Student: The target is a GFA family protein from Streptomyces: MTSPTPAVTTPLSGACQCGKIQFTVAGEPDYPHTCSCRDCQRLSGAPMMSWASFPLDGLAWSGGEPSWHYTWPDSKRGFCPNCGSQVCVLDDGATTIALTLSALGNPPELVPVNQSFRENAVPWLPQVPDTRDRLHS

The starting nanobody, numbered sequentially along its chain, is: EVQLVESGGGLVQPGGSLRLSCAASGFTISEYSISWVRQAPGKGLEWIGRIYRDDDEYYNPSLKSLVTISRDNSKNTLYLQMNSLRAEDTATYYCARAKSHHSEKYYWGQGTTVTVSS

In silico complex, binder last:
């Protein structure tokens, strides 16, 4: 069996607000979602953040790398120290990394399918419904 | 090895009070946020509340007047105080710690059963 011609992949590109952090990421995105946890709210100054997970080995930093802040002993947030943009979260030992959808430019194909930590959400904002199980609609 | 062991469940009359315990091992409870969750027979999981590393507390609004979470860091133990118990509070009660910040995967205890019946 001959190997198929490799599919042309279009890695996603991302950056912080000032452009000092830049990256490309390949591989299938997983679990686009919003998060209303307290860390997400306080670190962003917004009522939620938005994320998708990617294979860590598909990530390439093409500019500066983020600075890191541990929110838990084994989980750290990557941010730009020049402009403050929140870029990613990485758990120690993980094979995936979560990237903010905003750092990726809010690509329209990455539509959140759930809202994690919805019990912490502000009451004045409609919540993102769980659509992971929409086979019935 | 992360372990959570709940205790303190039992039979209680309507209007009564109960204090549940969750003994943690394999990690320091003051370094993580930890939740109480319950499951009534034949029902899904219902989140009760969470205590954060800085001791800030967040509760399910429907249960906020009935429950209080606390912990004793010297005993590495989490508590759930429940008051004014009703038959609908009959459930198995679990403490849970997320395995990672953005994972919906948790370390769970075995649970402790509370039955509210006259």
């Amino acid at each position: 069996m001959t190997s198929p011609t490799p599919a042309v992949t279009t890695p996603l590109s991302g950056a912080c607000q000032c452009g000092k952090i830049q990256f490309t990421v390949a591989g299938e995105p997983d679990y686009p979602h919003t998060c209303s946890c307290r860390d997400c709210q306080r670190l962003s100054g917004a009522p939620m953040m938005s994320w998708a997970s990617f294979p860590l080995d598909g990530l390439a930093w093409s500019g500066g790398e983020p600075s890191w802040h541990y929110t838990w002993p084994d989980s750290k947030r990557g941010f730009c120290p020049n402009c403050g943009s929140q870029v990613c979260v990485l758990d120690d030992g993980a094979t995936t990394i979560a990237l903010t959808l905003s750092a990726l430019g809010n690509p329209p194909e990455l539509v959140p399918v759930n809202q994690s930590f919805r019990e912490n959400a502000v009451p004045w904002l409609p919540q993102v419904p769980d659509t992971r199980d929409r086979l019935h609609s | 090895e992360v372990q959570l062991v709940e205790s303190g469940g039992g039979l209680v009359q309507p209007g009564g009070s109960l204090r549940l315990s969750c003994a943690a091992s394999g990690f320091t409870i003051s370094e993580y946020s930890i939740s109480w969750v319950r499951q009534a027979p034949g029902k899904g999981l219902e989140w009760i509340g969470r205590i954060y590393r800085d001791d800030d507390e967040y509760y399910n609004p429907s249960l906020k007047s009935l429950v209080t979470i606390s912990r004793d860091n010297s005993k590495n133990t989490l508590y759930l105080q429940m008051n004014s118990l009703r038959a609908e509070d009959t459930a198995t009660y679990y403490c849970a710690r997320a395995k990672s910040h953005h994972s919906e995967k948790y370390y769970w205890g075995q649970g402790t059963t509370v039955t509210v019946s006259s």

Tutor: All structures and effects of substitutions here are inferred from computer predictions, not measured.

Student: After H101P/S103L in CDR3, how well does this nanobody bind?

Tutor: Its H101 rests against target W72, S75 and R77, hydrogen-bonding to the last, while S103 has no stable partner. The variant is predicted to bind better and becomes the working design. P101 keeps target W72 and S75, L103 meets target Y31, and binder E104 gains target F117. Added packing may outweigh the lost bond, though neither substitution can be credited alone.

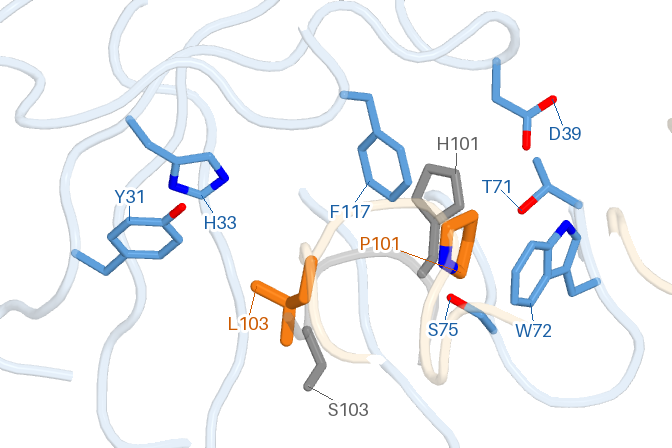
H101P/S103L near target Y31, W72 and S75, with old side chains gray, new ones orange and target residues blue. Dashes in these pictures mark polar contacts in a single prediction; only those that persist from model to model count as bonds in the text.

Student: Is Y58L/R97T better, worse or the same as the working design?

Tutor: Y58 in CDR2 touches target E119 and N120 and bonds to the E119 backbone; R97 in CDR3 grazes target W72 and D74. Predicted binding is worse. Leucine keeps the packing but has no hydroxyl for that bond, and T97 meets target W72. The nanobody shifts, losing contacts with target T71, P73 and S75, which may explain the decline.

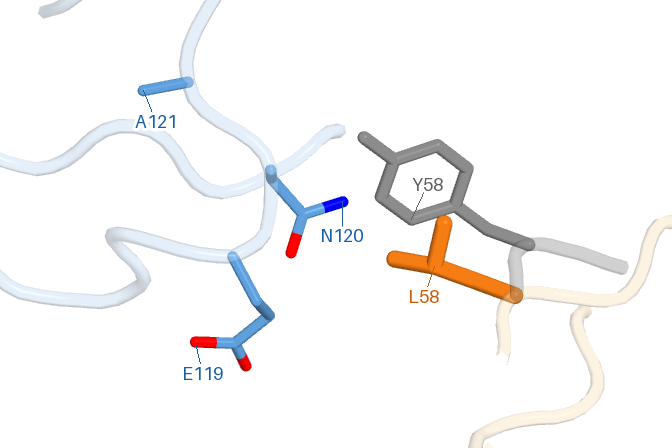
Y58L beside target E119, N120 and A121.

Student: Should Y52F/R97K go into affinity maturation?

Tutor: Y52 in CDR2 lies against target R38 and hydrogen-bonds to target N120; binder R97 is peripheral. It is optional, as predicted binding seems unaffected, and the working design stays. Neither new residue makes a lasting contact. Binder D54 loses its salt bridges, but a new one from binder R53 to target D39 may compensate.

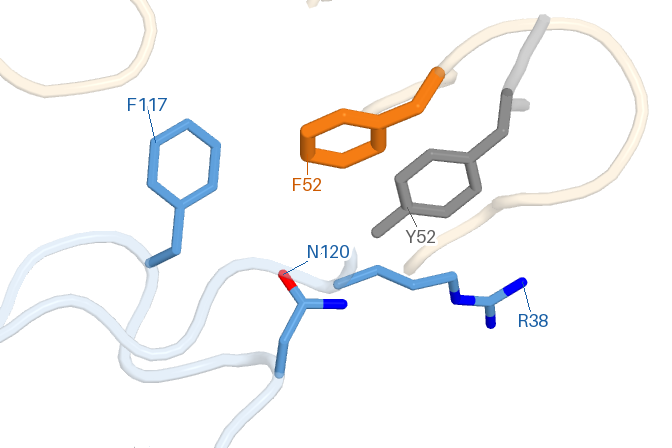
Y52F with target R38, F117 and N120.

Student: Does A98G/Y106I cost us any binding?

Tutor: In CDR3, A98 sits against target W72 and F117, and Y106 brushes target F117 and E119. Yes, the predicted loss is large. The nanobody cannot be placed reliably, so there are no contacts to interpret. Glycine may remove packing and loosen the loop, but its effect is not isolated.

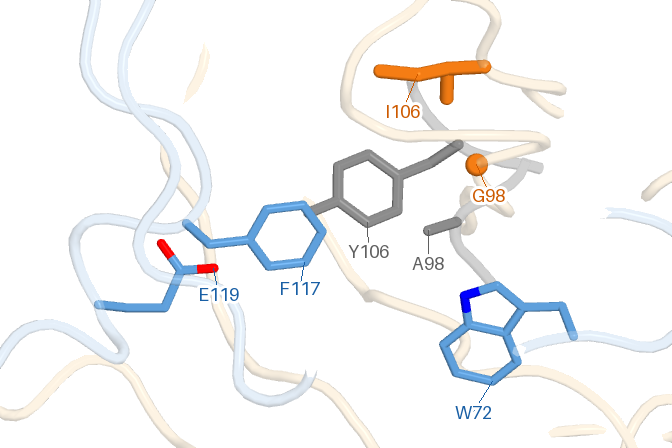
A98G/Y106I with target W72, F117 and E119.

Student: Can K99D/K105V out-bind the working design?

Tutor: Of these CDR3 lysines, K99 skims target W72 and K105 has no regular partner. No, it is predicted to fall far short. No dependable binding arrangement emerges, and the sparse original contacts do not explain why. The swing toward negative charge might disturb the loop.

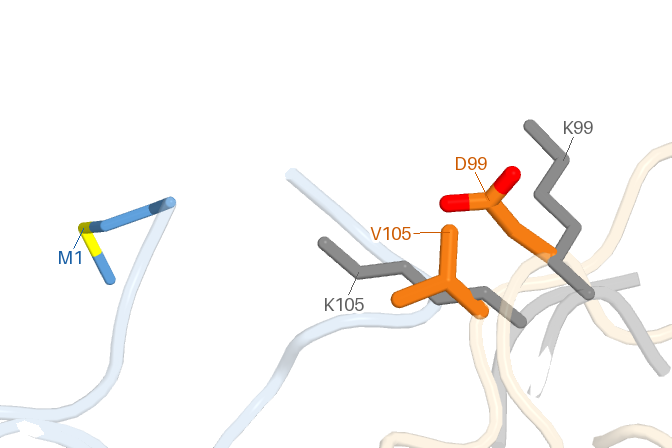
K99D/K105V with target M1.

Student: After L103T/E104D, how well does it bind?

Tutor: In CDR3, L103 touches target Y31. E104 contacts target S116 and F117, bonding to the latter's backbone, but lies near the like-charged target E119. Probably about as well as before, by prediction, so neither is kept. T103 hardly reaches target Y31, while D104 takes up that contact and forms a salt bridge with target R132, plausibly an even trade.

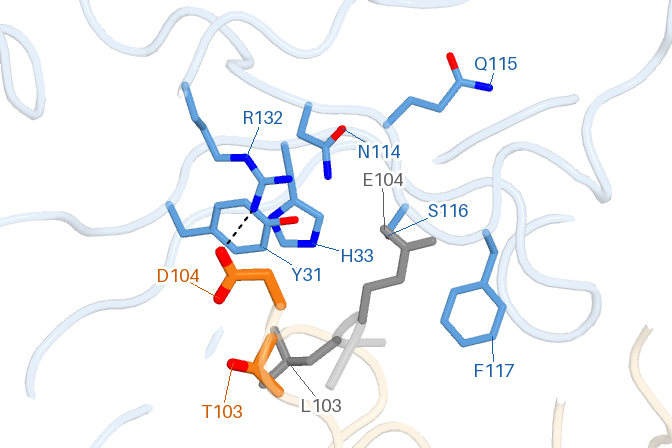
L103T/E104D near target Y31, F117 and R132.

Student: Is R97Y/H102I better, worse or the same?

Tutor: In CDR3, R97 only grazes target W72 and D74, while H102 leans on target V89. Far worse, the prediction says, with no trustworthy placement. A ring at 97 or a branched side chain at 102 might distort the loop, but the cause is unresolved.

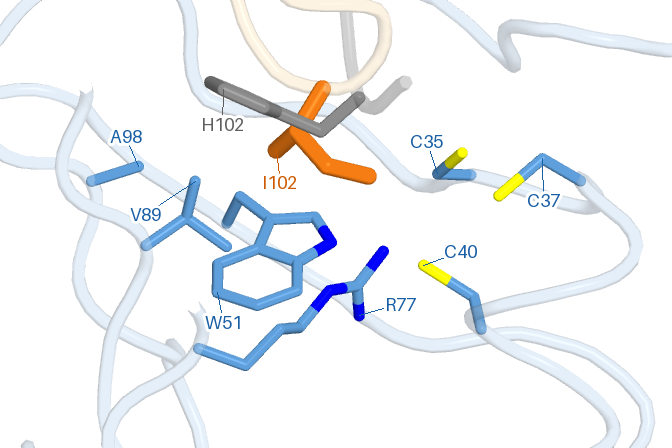
H102I near target C35, W51 and V89.

Student: Does E31Y/R50K belong in affinity maturation?

Tutor: E31 in CDR1 touches target P73. R50 in CDR2 makes a salt bridge to target E119 and a hydrogen bond to target N120. It is optional: modelled binding seems unchanged, and the working design stays. The replacements preserve those interactions, suggesting lysine's charge suffices here, although binder Y58 loses some contacts.

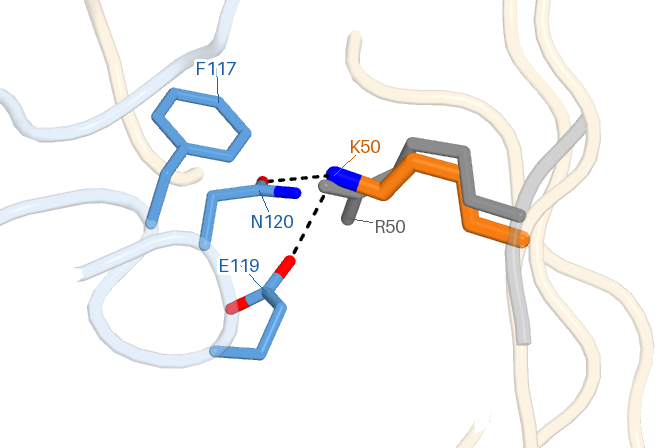
R50K beside target F117, E119 and N120.

Student: Does S33Y/A98P cost us anything?

Tutor: S33 in CDR1 scarcely reaches target W72, and A98 in CDR3 contacts target W72 and F117. No, it gains predicted binding and becomes the working design, retaining P101 and L103. Y33 spans target C37, W72 and F117 and bonds to the target's R38 backbone, while P98 keeps W72. Binder Y52 switches its hydrogen bonding from target N120 to D39 and W72, and binder D54 loses its salt bridges. Tyrosine plausibly fills space that serine leaves empty, and proline may stiffen CDR3; their shares are unknown.

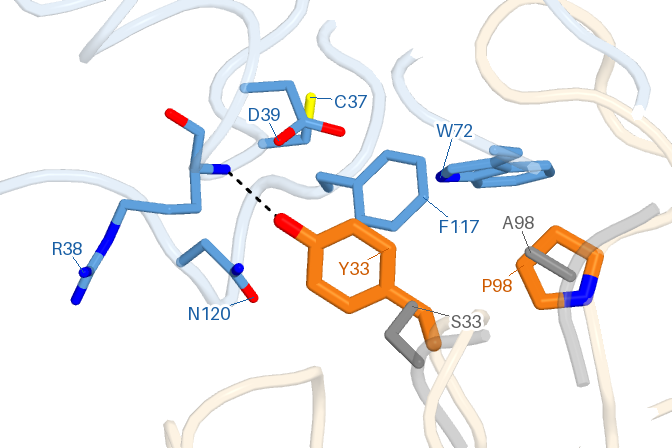
S33Y/A98P among target C37, R38, W72 and F117.

Student: Can Y52D/P101H out-bind this working design?

Tutor: Binder Y52 now bonds to target D39 and W72, and P101 rests on target W72 and S75. No, it is expected to fall short. D52 bonds to target N120 instead, H101 regains target R77, and binder Y33 loses its backbone bond. Aspartate may be a poor neighbour for the acidic target D39.

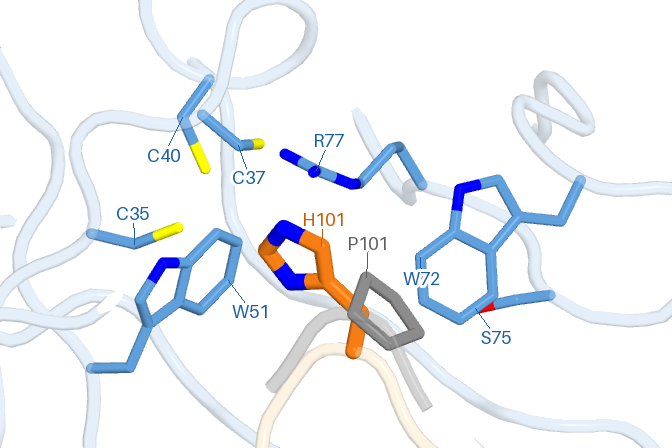
P101H near target C37, W72 and R77.

Student: How well does it bind after R53T/K99R?

Tutor: R53 in CDR2 hydrogen-bonds to the target's T71 backbone, and K99 in CDR3 skims target W72. Probably less well, according to the prediction. T53 makes no stable contact, R99 remains marginal, and the nanobody shifts, costing its Y33 the contacts with target C37, R38 and F117. Threonine may be too short to hold that edge.

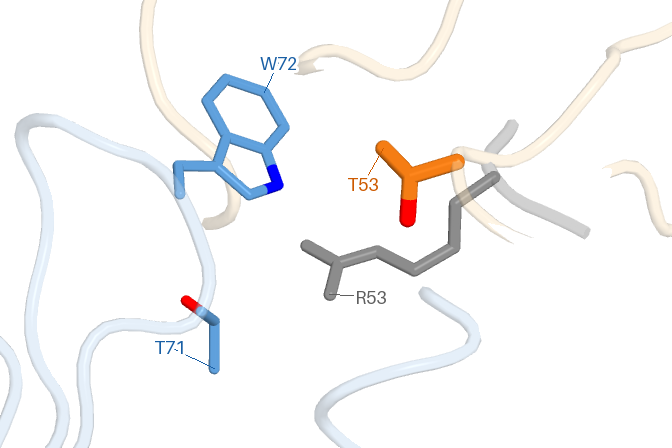
R53T with target T71 and W72.

Student: Is R50K/Y58I better, worse or the same?

Tutor: In CDR2, R50 engages target F117, E119 and N120, while Y58 now bonds to target R38 and touches N120. Predicted binding is far worse. K50 keeps the polar links, but I58 hardly reaches the target, and binder Y33 and Y52 lose their bonds to target R38 and D39. Since R50K is tolerated in an earlier pairing, losing Y58 is the likelier cause, though the background differs.

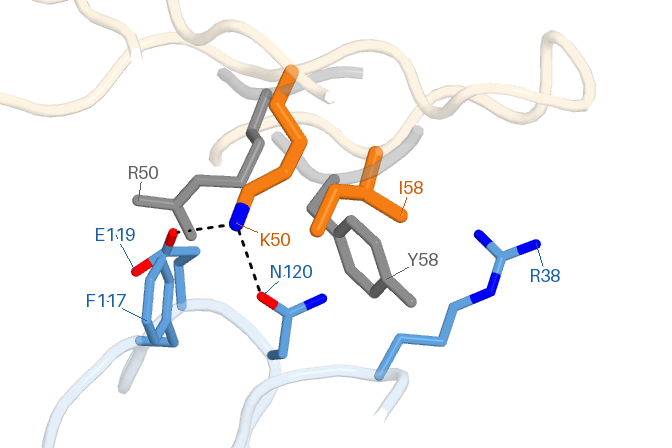
R50K/Y58I with target R38, F117, E119 and N120.

Student: Should Y33Q/P101Y go into affinity maturation?

Tutor: Binder Y33 contacts target C37, R38, W72 and F117, and P101 touches target W72 and S75. No, it seems to undermine predicted binding severely. Y101 reaches widely, bonding to target R77 and D91, but Q33 retains only W72, and binder Y52 loses target D39 and W72. New CDR3 contacts apparently cannot replace the network around binder Y33 and Y52.

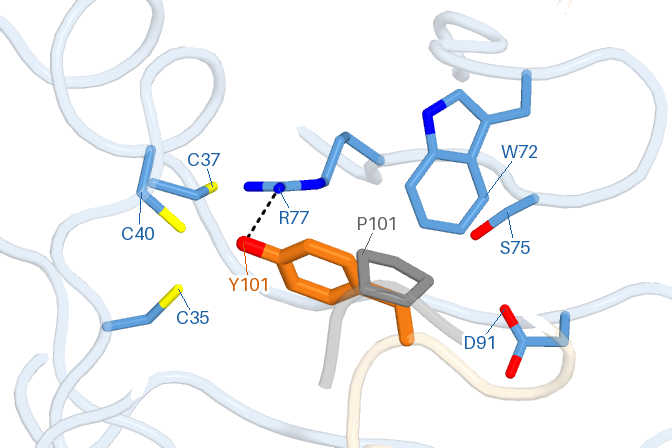
P101Y near target C37, C40, W72, R77 and D91.

Student: Is there a binding cost to P98F/H102L?

Tutor: In CDR3, P98 lies against target W72, and H102 against target V89 and A98. Yes, predicted binding drops. F98 adds target F117, but L102 only brushes target Y31, H33 and A98. Losing histidine's fit or proline's rigidity may outweigh the extra aromatic contact.

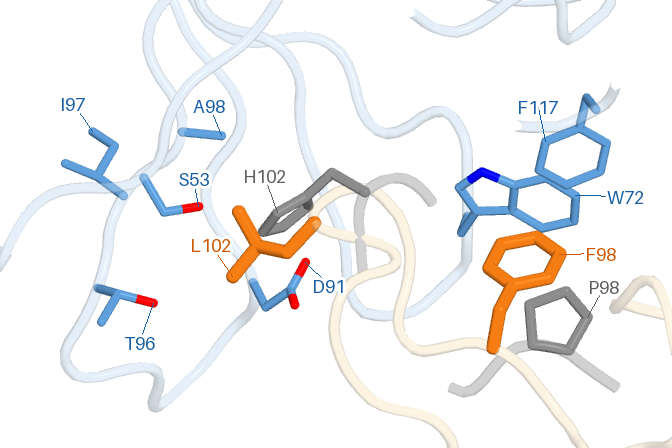
P98F/H102L with target W72, A98 and F117.

Student: Can R53D/P101D out-bind the working design?

Tutor: Binder R53 holds the target's T71 backbone, and P101 meets target W72 and S75. No, it falls far short in the prediction. D53 and D101 form salt bridges with target R38 and R77 respectively, yet D101 also sits near target D39. That repulsion, along with bonds lost by binder Y33 and Y52, may override the gains.

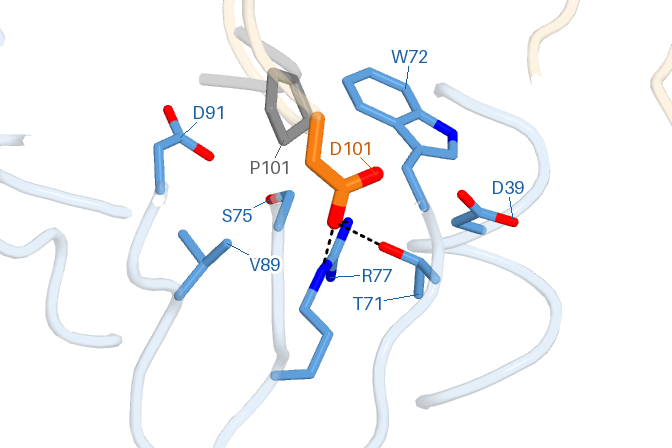
P101D near target D39, T71, W72 and R77.

Student: After Y33I/P101L, how well does it bind?

Tutor: Binder Y33 covers target C37, W72 and F117 and bonds to the R38 backbone; binder P101 touches target W72 and S75. It is expected to bind much less well. Both replacements contact target W72 and F117, but isoleucine cannot supply tyrosine's hydrogen bond, and binder R50 and Y52 lose bonds too. Hydrophobic contact alone seems insufficient.

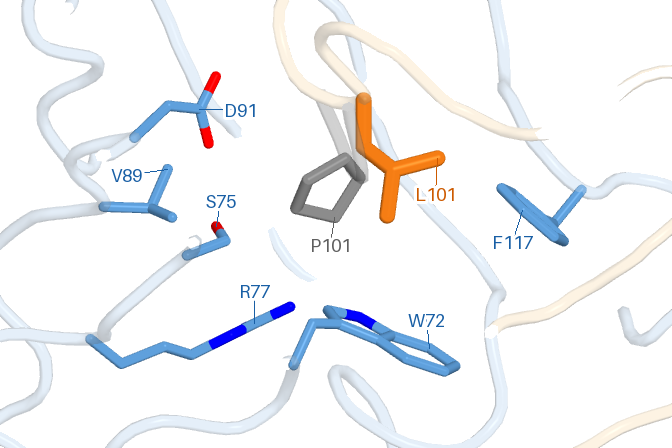
P101L beside target W72, S75 and F117.

Student: Is Y52M/L103Y better, worse or the same?

Tutor: Y52 in CDR2 bonds to target D39 and W72, while L103 in CDR3 now just grazes target S53. Far worse, by prediction. Y103 reaches target Y31, but M52 only skims target R38 and N120. Binder Y33 loses target C37 and R38, and binder E104 loses target Y31. Y52, replaceable by phenylalanine earlier, may matter more once Y33 is present, though L103Y could contribute.

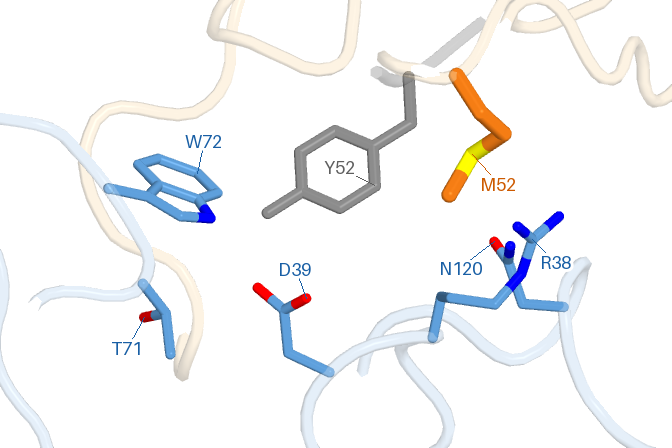
Y52M near target R38, D39, W72 and N120.

Student: Which design comes out best overall?

Tutor: The one carrying S33Y/A98P/H101P/S103L. It is predicted to bind far better than the start, with moderate confidence in its interface: EVQLVESGGGLVQPGGSLRLSCAASGFTISEYYISWVRQAPGKGLEWIGRIYRDDDEYYNPSLKSLVTISRDNSKNTLYLQMNSLRAEDTATYYCARPKSPHLEKYYWGQGTTVTVSS

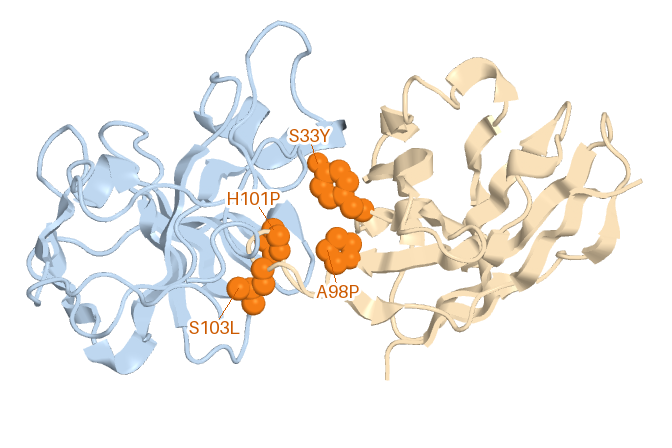
The whole final complex, with the target pale blue, the binder pale orange and side chains that differ from the start as orange spheres.

Student: What does this target want from a binder?

Tutor: The predictions favor surrounding target W72 with rings that pack and hydrogen-bond. On the binder, that means tyrosine at 33, reaching target C37, F117 and the R38 backbone, alongside tyrosine at 52 for target D39 and compact prolines at 98 and 101.

Around that core, they favor a positive charge at binder position 50 for target E119, arginine at 53 for the target's T71 backbone, tyrosine at 58 near target R38 and N120, and histidine at 102 against target V89. Binder positions 31, 103 and 104 appear to tolerate some change.

They disfavor replacing the tyrosines at 33, 52 or 58 with nonaromatic residues, placing acids near target D39, and the CDR3 pairs A98G/Y106I, K99D/K105V and R97Y/H102I. Because the substitutions come in pairs, each single-position preference is an inference. Overall, the predictions favor preserving the network around binder Y33 and Y52 over adding contacts or salt bridges elsewhere.